Scientist: The target is a bacterial DUF3052 domain-containing protein: MGAESTCTARFKGKTASGKARLETDVLQFRGGDLRLSIPFDQMSRITARGGTLSVTFQDGTASFDLGTAAPKWVDKIRHPPSRLQKLGAKPEWRVSAIGVDDEAFLAELEHVVASLSIGRVARNSDAIFFGVTNAGELARLEKLKASLKPNGALWIIRPKGRPEISERATMAAGRAAGLVDVKVVAFSETHTAEKFVIPIVRRLGE

The starting binder is: DLSRRNPEYRRRLARDFFEARGEDDFSDDTDDEVRRRLYEFMEYNGLYDPRNAREFYRLADRLFERFR

In silico complex, binder last:
Amino acid sequence: MGAESTCTARFKGKTASGKARLETDVLQFRGGDLRLSIPFDQMSRITARGGTLSVTFQDGTASFDLGTAAPKWVDKIRHPPSRLQKLGAKPEWRVSAIGVDDEAFLAELEHVVASLSIGRVARNSDAIFFGVTNAGELARLEKLKASLKPNGALWIIRPKGRPEISERATMAAGRAAGLVDVKVVAFSETHTAEKFVIPIVRRLGE
Amino acid sequence: DLSRRNPEYRRRLARDFFEARGEDDFSDDTDDEVRRRLYEFMEYNGLYDPRNAREFYRLADRLFERFR
Repeated sequence: MGAESTCTARFKGKTASGKARLETDVLQFRGGDLRLSIPFDQMSRITARGGTLSVTFQDGTASFDLGTAAPKWVDKIRHPPSRLQKLGAKPEWRVSAIGVDDEAFLAELEHVVASLSIGRVARNSDAIFFGVTNAGELARLEKLKASLKPNGALWIIRPKGRPEISERATMAAGRAAGLVDVKVVAFSETHTAEKFVIPIVRRLGE
Repeated sequence: DLSRRNPEYRRRLARDFFEARGEDDFSDDTDDEVRRRLYEFMEYNGLYDPRNAREFYRLADRLFERFR
């Protein structure tokens, strides 16, 4: 989750109360007449002092009264999560990837996880990455779920903004296969990753 | 087997949703998108009654703030 805080911000003599938000690589603020979007790679100085986060970039210095969160936000800006960290990949995992054509991602997985199956789905996978380009491919979800550990995650990777495969379609197909959509990660400029899990209802929703 | 009236079941369901998102809580969804997913998760599990929709959203919003 990207961090979010209601705070007072100051920039170029303007002061506003609103919401500050840390995204993957950008600090955003909206409140009153003040709207800021500051990419991390444009920041030349980042400090936390007395509960105030101060960020210097090309256009000047903005400050955000975040209280005890200020030092935590400095750390998050300096050490942003990698794609694999956002996807929760762990070294001991058995991972399967099917329909995924992002070579950089597959290379990252190969270097990090204990076992990677590409083009096939291994039994008892901790994570399955399932790339799809159309809704018809979602018919495979029930079979893929059968190869997933009970506490594992199935990530549907789909292109953004295509009518052939929509969030509504993946949510409906996941539900029909006994999977629940719980979060979204930006996979790339062109693709979204949606996390599906086997609901804890098998603990007998008691 | 109709546990949806049990307050402890409702709290457990919300907790389960947030736990399933993962420990590192790194995501690219906004608070509003997370709320929407929580609403749908709770609805999927039988907590929505159209005759009392206002109470459903009050409950869901309270649980969101408690467990976010």

All structures and outcomes here come from comparing computed models of the interface, not from measurements.

The first design changes binder tyrosine 44 to glutamate, replacing a ring in helix 2 that rests against the target's Arg175. True or false: it and the starting design are predicted to bind about equally?

Colleague: False; it is predicted to bind far worse. Glutamate could in principle pair with arginine, but no reliable complex emerges, so the contacts cannot explain the loss.

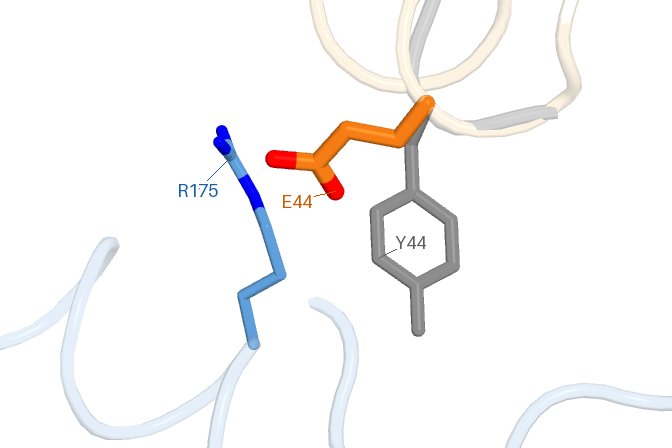
Tyrosine 44 to glutamate, overlaid on the earlier pose near target Arg175, with the old side chain gray, the new one orange and target residues blue. Throughout, dashed lines are the polar contacts of just the one model drawn; only those that persist from model to model count as bonds in the text.

Scientist: Binder Arg21, in helix 1, lies against target Val182 and Lys183 and hydrogen-bonds to Val182's backbone, while its own backbone bonds to target Lys183 and Lys195. Is binding preserved on changing arginine 21 to tryptophan?

Colleague: No, predicted binding is reduced, and the binder's placement becomes uncertain. A rigid, bulky ring may be unable to reach the target strand as arginine does.

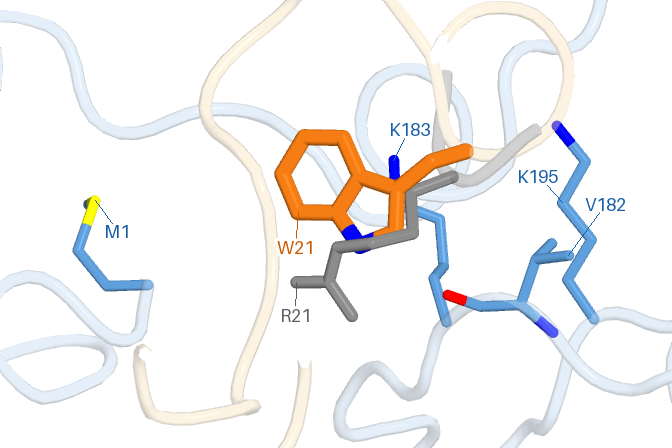
Arginine 21 to tryptophan, with target Val182, Lys183 and Lys195.

Scientist: Does a smaller polar residue at that strand contact, arginine 21 to asparagine, outperform the starting design?

Colleague: No, it is predicted to underperform badly, with no dependable docking. Asparagine can form hydrogen bonds, so perhaps arginine's length or charge is missed.

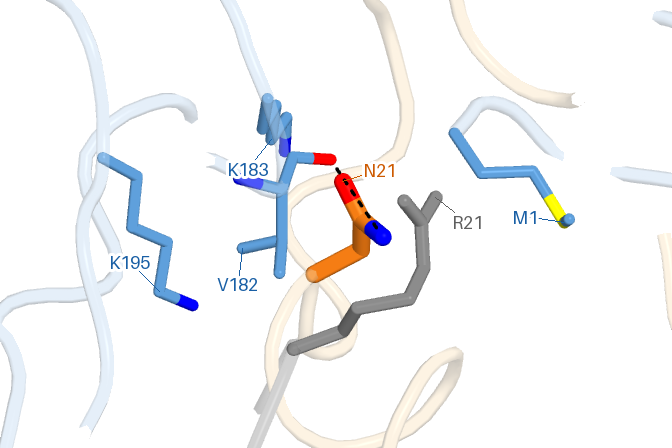
Arginine 21 to asparagine, with target Val182, Lys183 and Lys195.

Scientist: Next come aspartate 16 to serine, phenylalanine 17 to alanine, arginine 21 to phenylalanine and aspartate 24 to histidine. The first old residue touches target Ile200, the next two meet Val182, and the last grazes Gln85. Is this an upgrade?

Colleague: No, it is a large predicted downgrade, without a trustworthy pose. Losing binder Arg21 probably contributes, but the effects cannot be separated.

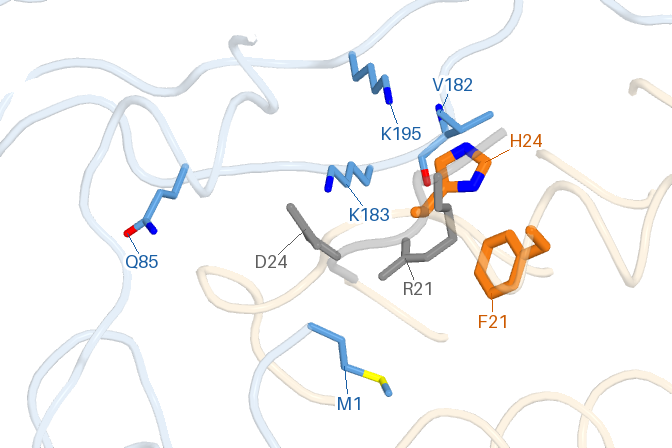
Arginine 21 to phenylalanine and aspartate 24 to histidine, overlaid on the earlier pose near target Gln85, Val182 and Lys183.

Scientist: In the binder's loop, Phe26 sits against target Pro81 and Lys86, and its neighbor Ser27 against target Lys183. Does combining phenylalanine 26 to aspartate, serine 27 to aspartate, arginine 21 to glutamine and tyrosine 44 to glutamate improve or worsen binding?

Colleague: It greatly worsens predicted binding. Several contact points change together and the placement is unresolved, so no single substitution takes the blame.

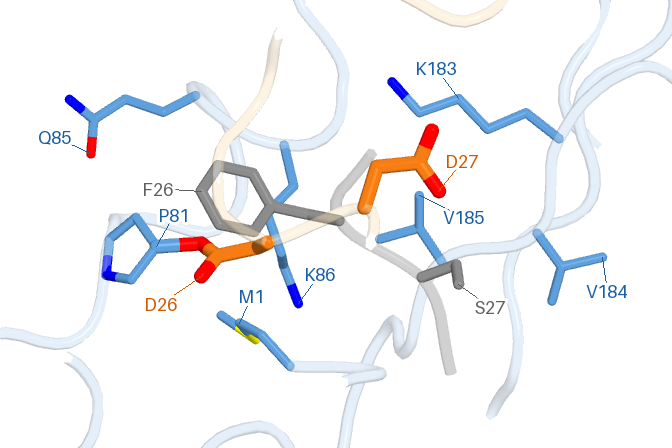
Phenylalanine 26 and serine 27 each to aspartate, with target Pro81, Lys86 and Lys183.

Scientist: Binder Asp24, also in the loop, only brushes target Gln85. What is the predicted binding consequence of aspartate 24 to lysine?

Colleague: None. The lysine skims target Met1, binder Asp25 gains a salt bridge to target Lys76, and binder Asp28 stops packing against target Ala186. Such a marginal position seems to tolerate either charge. The starting design remains the best design so far.

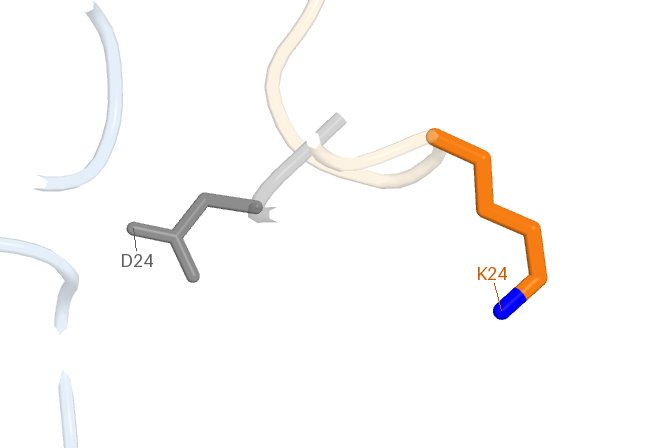
Aspartate 24 to lysine, with the old binder overlaid on the new pose and no target residue near enough to draw.

Scientist: Back at target Val182 and Lys183, take binder arginine 21 to tyrosine. True or false: it binds about as well as the start?

Colleague: False; it is expected to bind worse, and its pose is unclear. Even a ring bearing a hydroxyl appears a poor stand-in for a flexible, positive side chain.

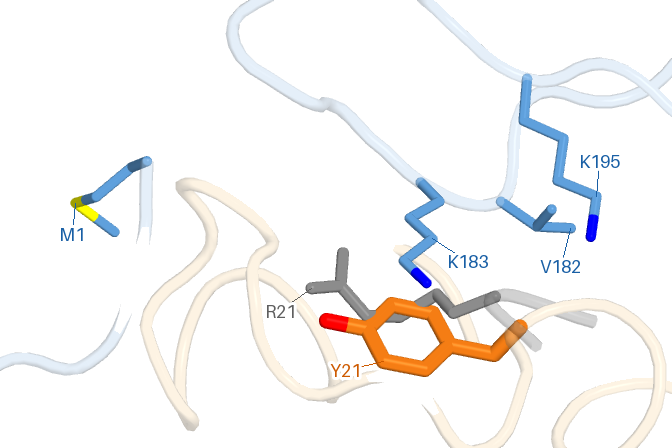
Arginine 21 to tyrosine, with target Val182, Lys183 and Lys195.

Scientist: Now consider arginine 12 to tyrosine, phenylalanine 17 to leucine, arginine 37 to glutamine and glutamate 40 to glutamine. In that order, the old residues have no steady partner, touch target Val182, form salt bridges with target Glu167 and Asp181, and touch target Met171. Is binding preserved?

Colleague: No, predicted binding falls sharply, leaving no convincing complex. Removing the charge that faces those acidic residues is a plausible cause, though this design does not isolate it.

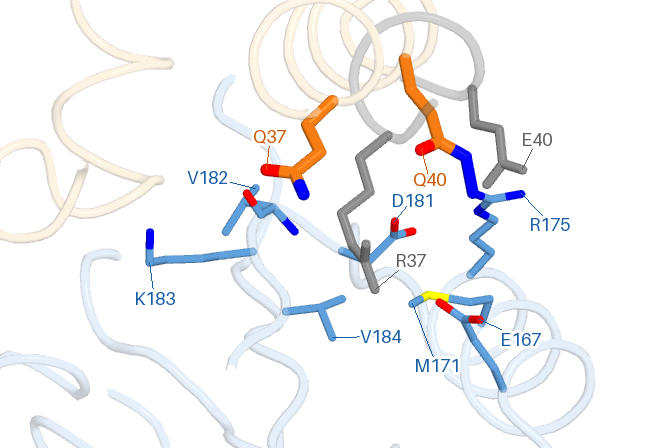
Arginine 37 and glutamate 40 each to glutamine, with target Glu167, Met171 and Asp181.

Scientist: Binder Phe41, in helix 2, leans on target Val180. Does phenylalanine 41 to tyrosine outperform the starting design?

Colleague: Yes, it is predicted to, and it becomes the best design so far. The ring now meets target Val180, Val182 and Pro199, and binder Glu43 gains a salt bridge to target Arg175. Fuller coverage of that nonpolar patch probably helps.

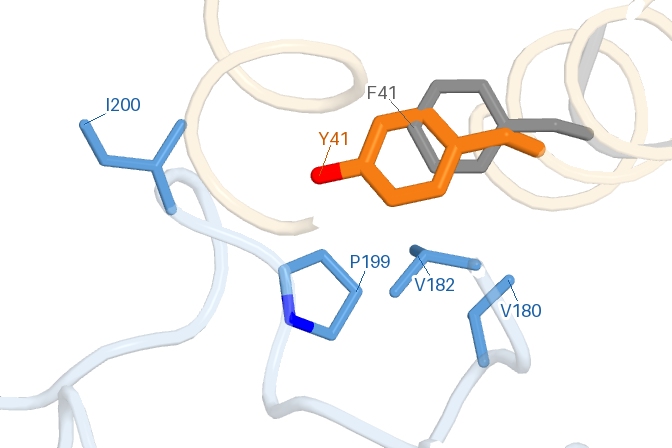
Phenylalanine 41 to tyrosine, with target Val180, Val182 and Pro199.

Scientist: Carrying that forward, is tyrosine 9 to glutamine an upgrade? This binder residue in helix 1 has no lasting target contact.

Colleague: No, it is a predicted sideways move and is not kept. Glutamine finds no steady partner either, which likely explains the indifference.

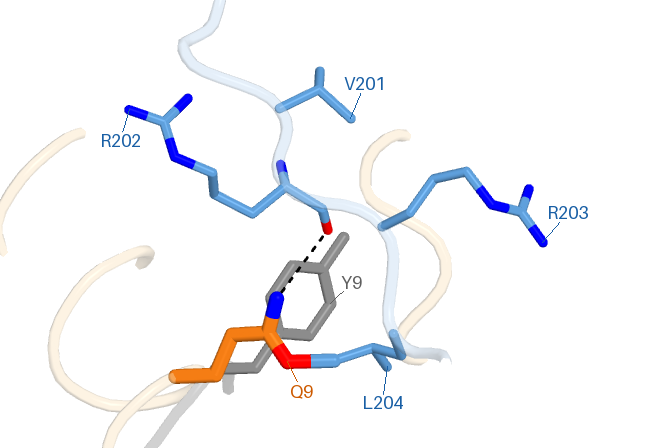
Tyrosine 9 to glutamine, with target Val201, Arg202, Arg203 and Leu204.

Scientist: In the best design so far, binder Glu40 forms a salt bridge from helix 2 to target Arg175. Can you tell me whether glutamate 40 to arginine improves or worsens binding?

Colleague: It improves predicted binding and is kept. The arginine lies along target Met171 and pairs with Asp181, suggesting that positive charge suits this acidic spot. Binder Tyr41 also gains a hydrogen bond to target Arg203, binder Leu13 meets target Ile200, and binder Ser27 makes a backbone hydrogen bond with target Met1.

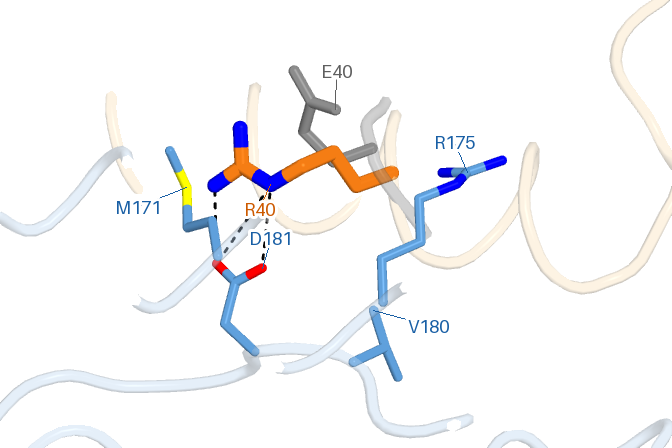
Glutamate 40 to arginine, with target Met171, Arg175 and Asp181.

Scientist: Next are arginine 21 to asparagine, phenylalanine 26 to aspartate, serine 27 to aspartate and glutamate 43 to valine. The old residues' target partners include Val182, Pro81, Lys183 and Arg175, respectively. The predicted consequence?

Colleague: Decline. Binder Asn21 keeps the hydrogen bonds to the target strand but not the packing. Binder Asp26 touches target Pro81 but not Lys86, and binder Val43 cannot form the old salt bridge. These losses may add up.

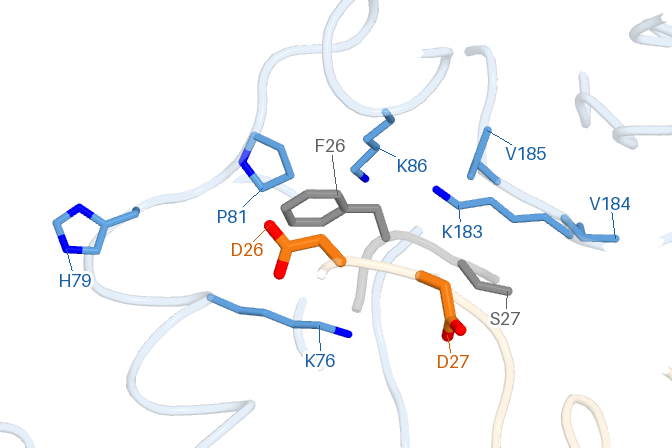
Phenylalanine 26 and serine 27 each to aspartate, with target Pro81, Lys86, Lys183 and Val184.

Scientist: The binder's loop residue Asp28 lies along target Val184, Val185 and Ala186, hydrogen-bonding to that strand's backbone, close to the like charge of target Glu23. True or false: aspartate 28 to methionine binds about as well as the best design so far?

Colleague: True, they are predicted to be about equal, so aspartate stays. Methionine retains the packing and the backbone bond to target Val184. Relief of charge repulsion may offset the lost hydrogen bonds to target Ala186 and, from binder Ser27, to target Met1.

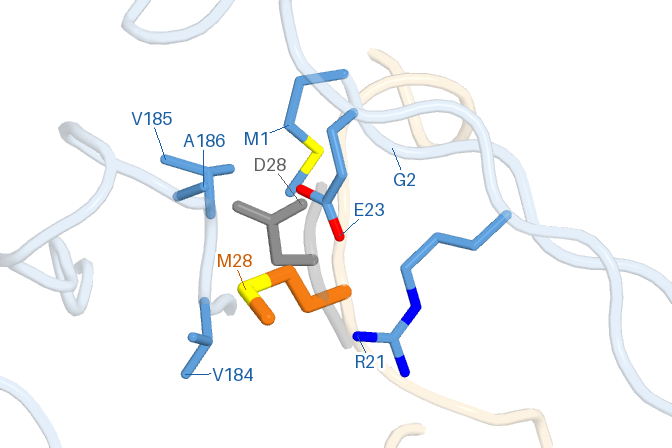
Aspartate 28 to methionine, with target Glu23, Val184, Val185 and Ala186.

Scientist: Take leucine 2 to arginine, arginine 21 to asparagine, glutamate 43 to valine and tyrosine 44 to glutamate. Binder Leu2 has no regular partner, while binder Tyr44 now nestles among target Arg175, Gly178, Leu179, Val180 and Pro199 and hydrogen-bonds to Arg202. Is binding preserved?

Colleague: No, modelled binding is greatly reduced. Binder Glu44 pairs with target Arg202 and binder Arg2 reaches the backbone of target Glu206. However, binder positions 43 and 44 both let go of target Arg175, and position 21 loses its packing, which together may outweigh the gains.

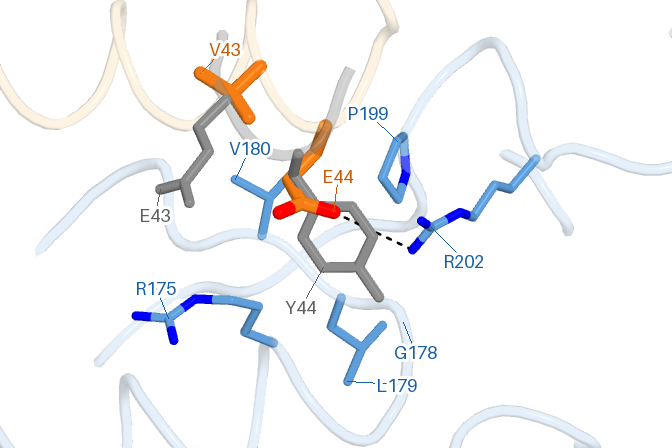
Tyrosine 44 to glutamate and glutamate 43 to valine, with target Arg175, Val180, Pro199 and Arg202.

Scientist: Binder Asp29 hydrogen-bonds from the loop to the backbone of target Val184. Does aspartate 29 to glutamate outperform the best design so far?

Colleague: No, they are predicted to perform alike, and it is not adopted. The longer side chain keeps that bond and rests on target Lys183 and Val184, while binder Ser27 loses contacts with target Met1 and Lys183. It looks like an even trade.

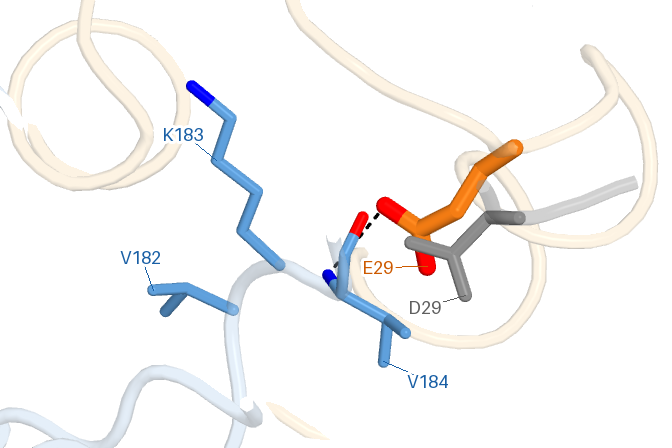
Aspartate 29 to glutamate, with target Val182, Lys183 and Val184.

Scientist: Now take arginine 4 to lysine, leucine 13 to valine, glutamate 19 to arginine and tyrosine 44 to glutamate. Binder Arg4 and Glu19 lack steady contacts, Leu13 touches target Ile200, and Tyr44 occupies its site by target Arg175. Is this an upgrade?

Colleague: Yes, a predicted upgrade, and all four carry forward. Binder Glu44 forms a salt bridge with target Arg175 and still meets Val180 and Pro199. Binder Lys4 and Val13 make only glancing contact, and Arg19 sits near the like charge of target Arg203. The salt bridge may help, but no substitution is isolated. Since earlier designs with this glutamate fare far worse, its effect apparently depends on the surrounding sequence.

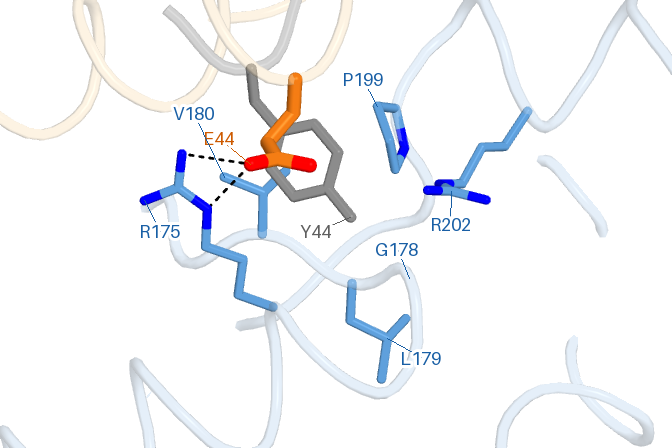
Tyrosine 44 to glutamate, with target Arg175, Val180 and Pro199.

Scientist: Binder Arg37, in helix 2, bridges target Glu167 and Asp181 and lies against Val182 and Lys183. Does arginine 37 to lysine improve or worsen binding?

Colleague: It severely worsens predicted binding. Lysine loses the salt bridges and scarcely reaches target Lys183. The binder shifts, its Ala20 leaving target Val182 and its Asp29 losing the bond to target Val184. Charge alone seems insufficient; arginine's broad, forked tip is probably needed to span the acids.

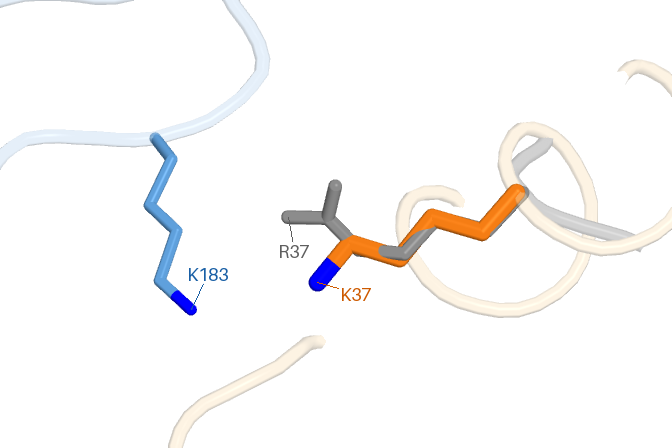
Arginine 37 to lysine, with the old binder overlaid on the new pose near target Lys183.

Scientist: Binder Arg21 still lies on target Val182 and Lys183, bonding to Val182's backbone. What is predicted for arginine 21 to serine?

Colleague: Decline. Serine still touches target Val182, and its backbone still bonds to Lys183, but the hydrogen bond to Val182 and the packing against Lys183 disappear. It is probably too short.

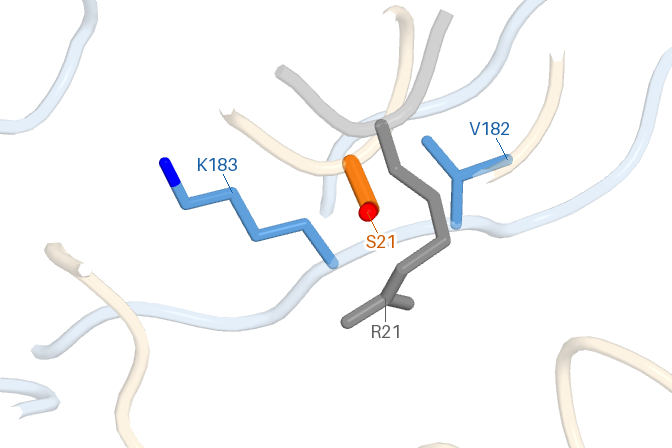
Arginine 21 to serine, with target Val182 and Lys183.

Scientist: Which design is best overall?

Colleague: The one combining arginine 4 to lysine, leucine 13 to valine, glutamate 19 to arginine, glutamate 40 to arginine, phenylalanine 41 to tyrosine and tyrosine 44 to glutamate. It is predicted to bind far better than the start, with a confidently modelled interface.

Its sequence is: DLSKRNPEYRRRVARDFFRARGEDDFSDDTDDEVRRRLYRYMEENGLYDPRNAREFYRLADRLFERFR

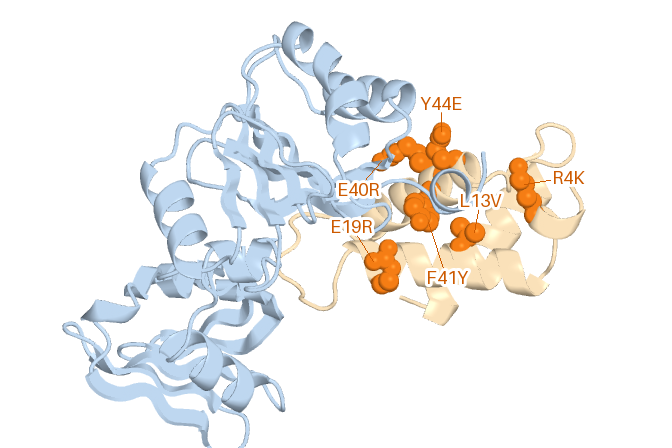
The whole final complex, with the target pale blue, the binder pale orange and side chains that differ from the start as orange spheres.

Scientist: What does this target want from a binder?

Colleague: The predictions favor a binder built around the target strand from Val180 to Ala186. That means arginine at binder position 37 to span target Glu167 and Asp181, arginine at 40 to pair with target Asp181, and arginine at 21 to lie along the strand and bond to its backbone. At binder position 41, they favor tyrosine over phenylalanine against target Val180, Val182 and Pro199.

The binder's loop appears to need its hydrogen bonds to target Val184, with some freedom of side chain at 28 and 29. Keeping binder Phe26 against target Pro81 and Lys86 looks sensible, though that evidence comes only from combined substitutions. Binder position 44 seems best engaged with target Arg175, by tyrosine or, in a suitable sequence, glutamate. Binder positions 9 and 24 tolerate the substitutions tried.

The predictions argue against aromatic or shorter residues at binder position 21, against replacing its Arg37 even with lysine, and against assuming that glutamate at 44 transfers from one design to another.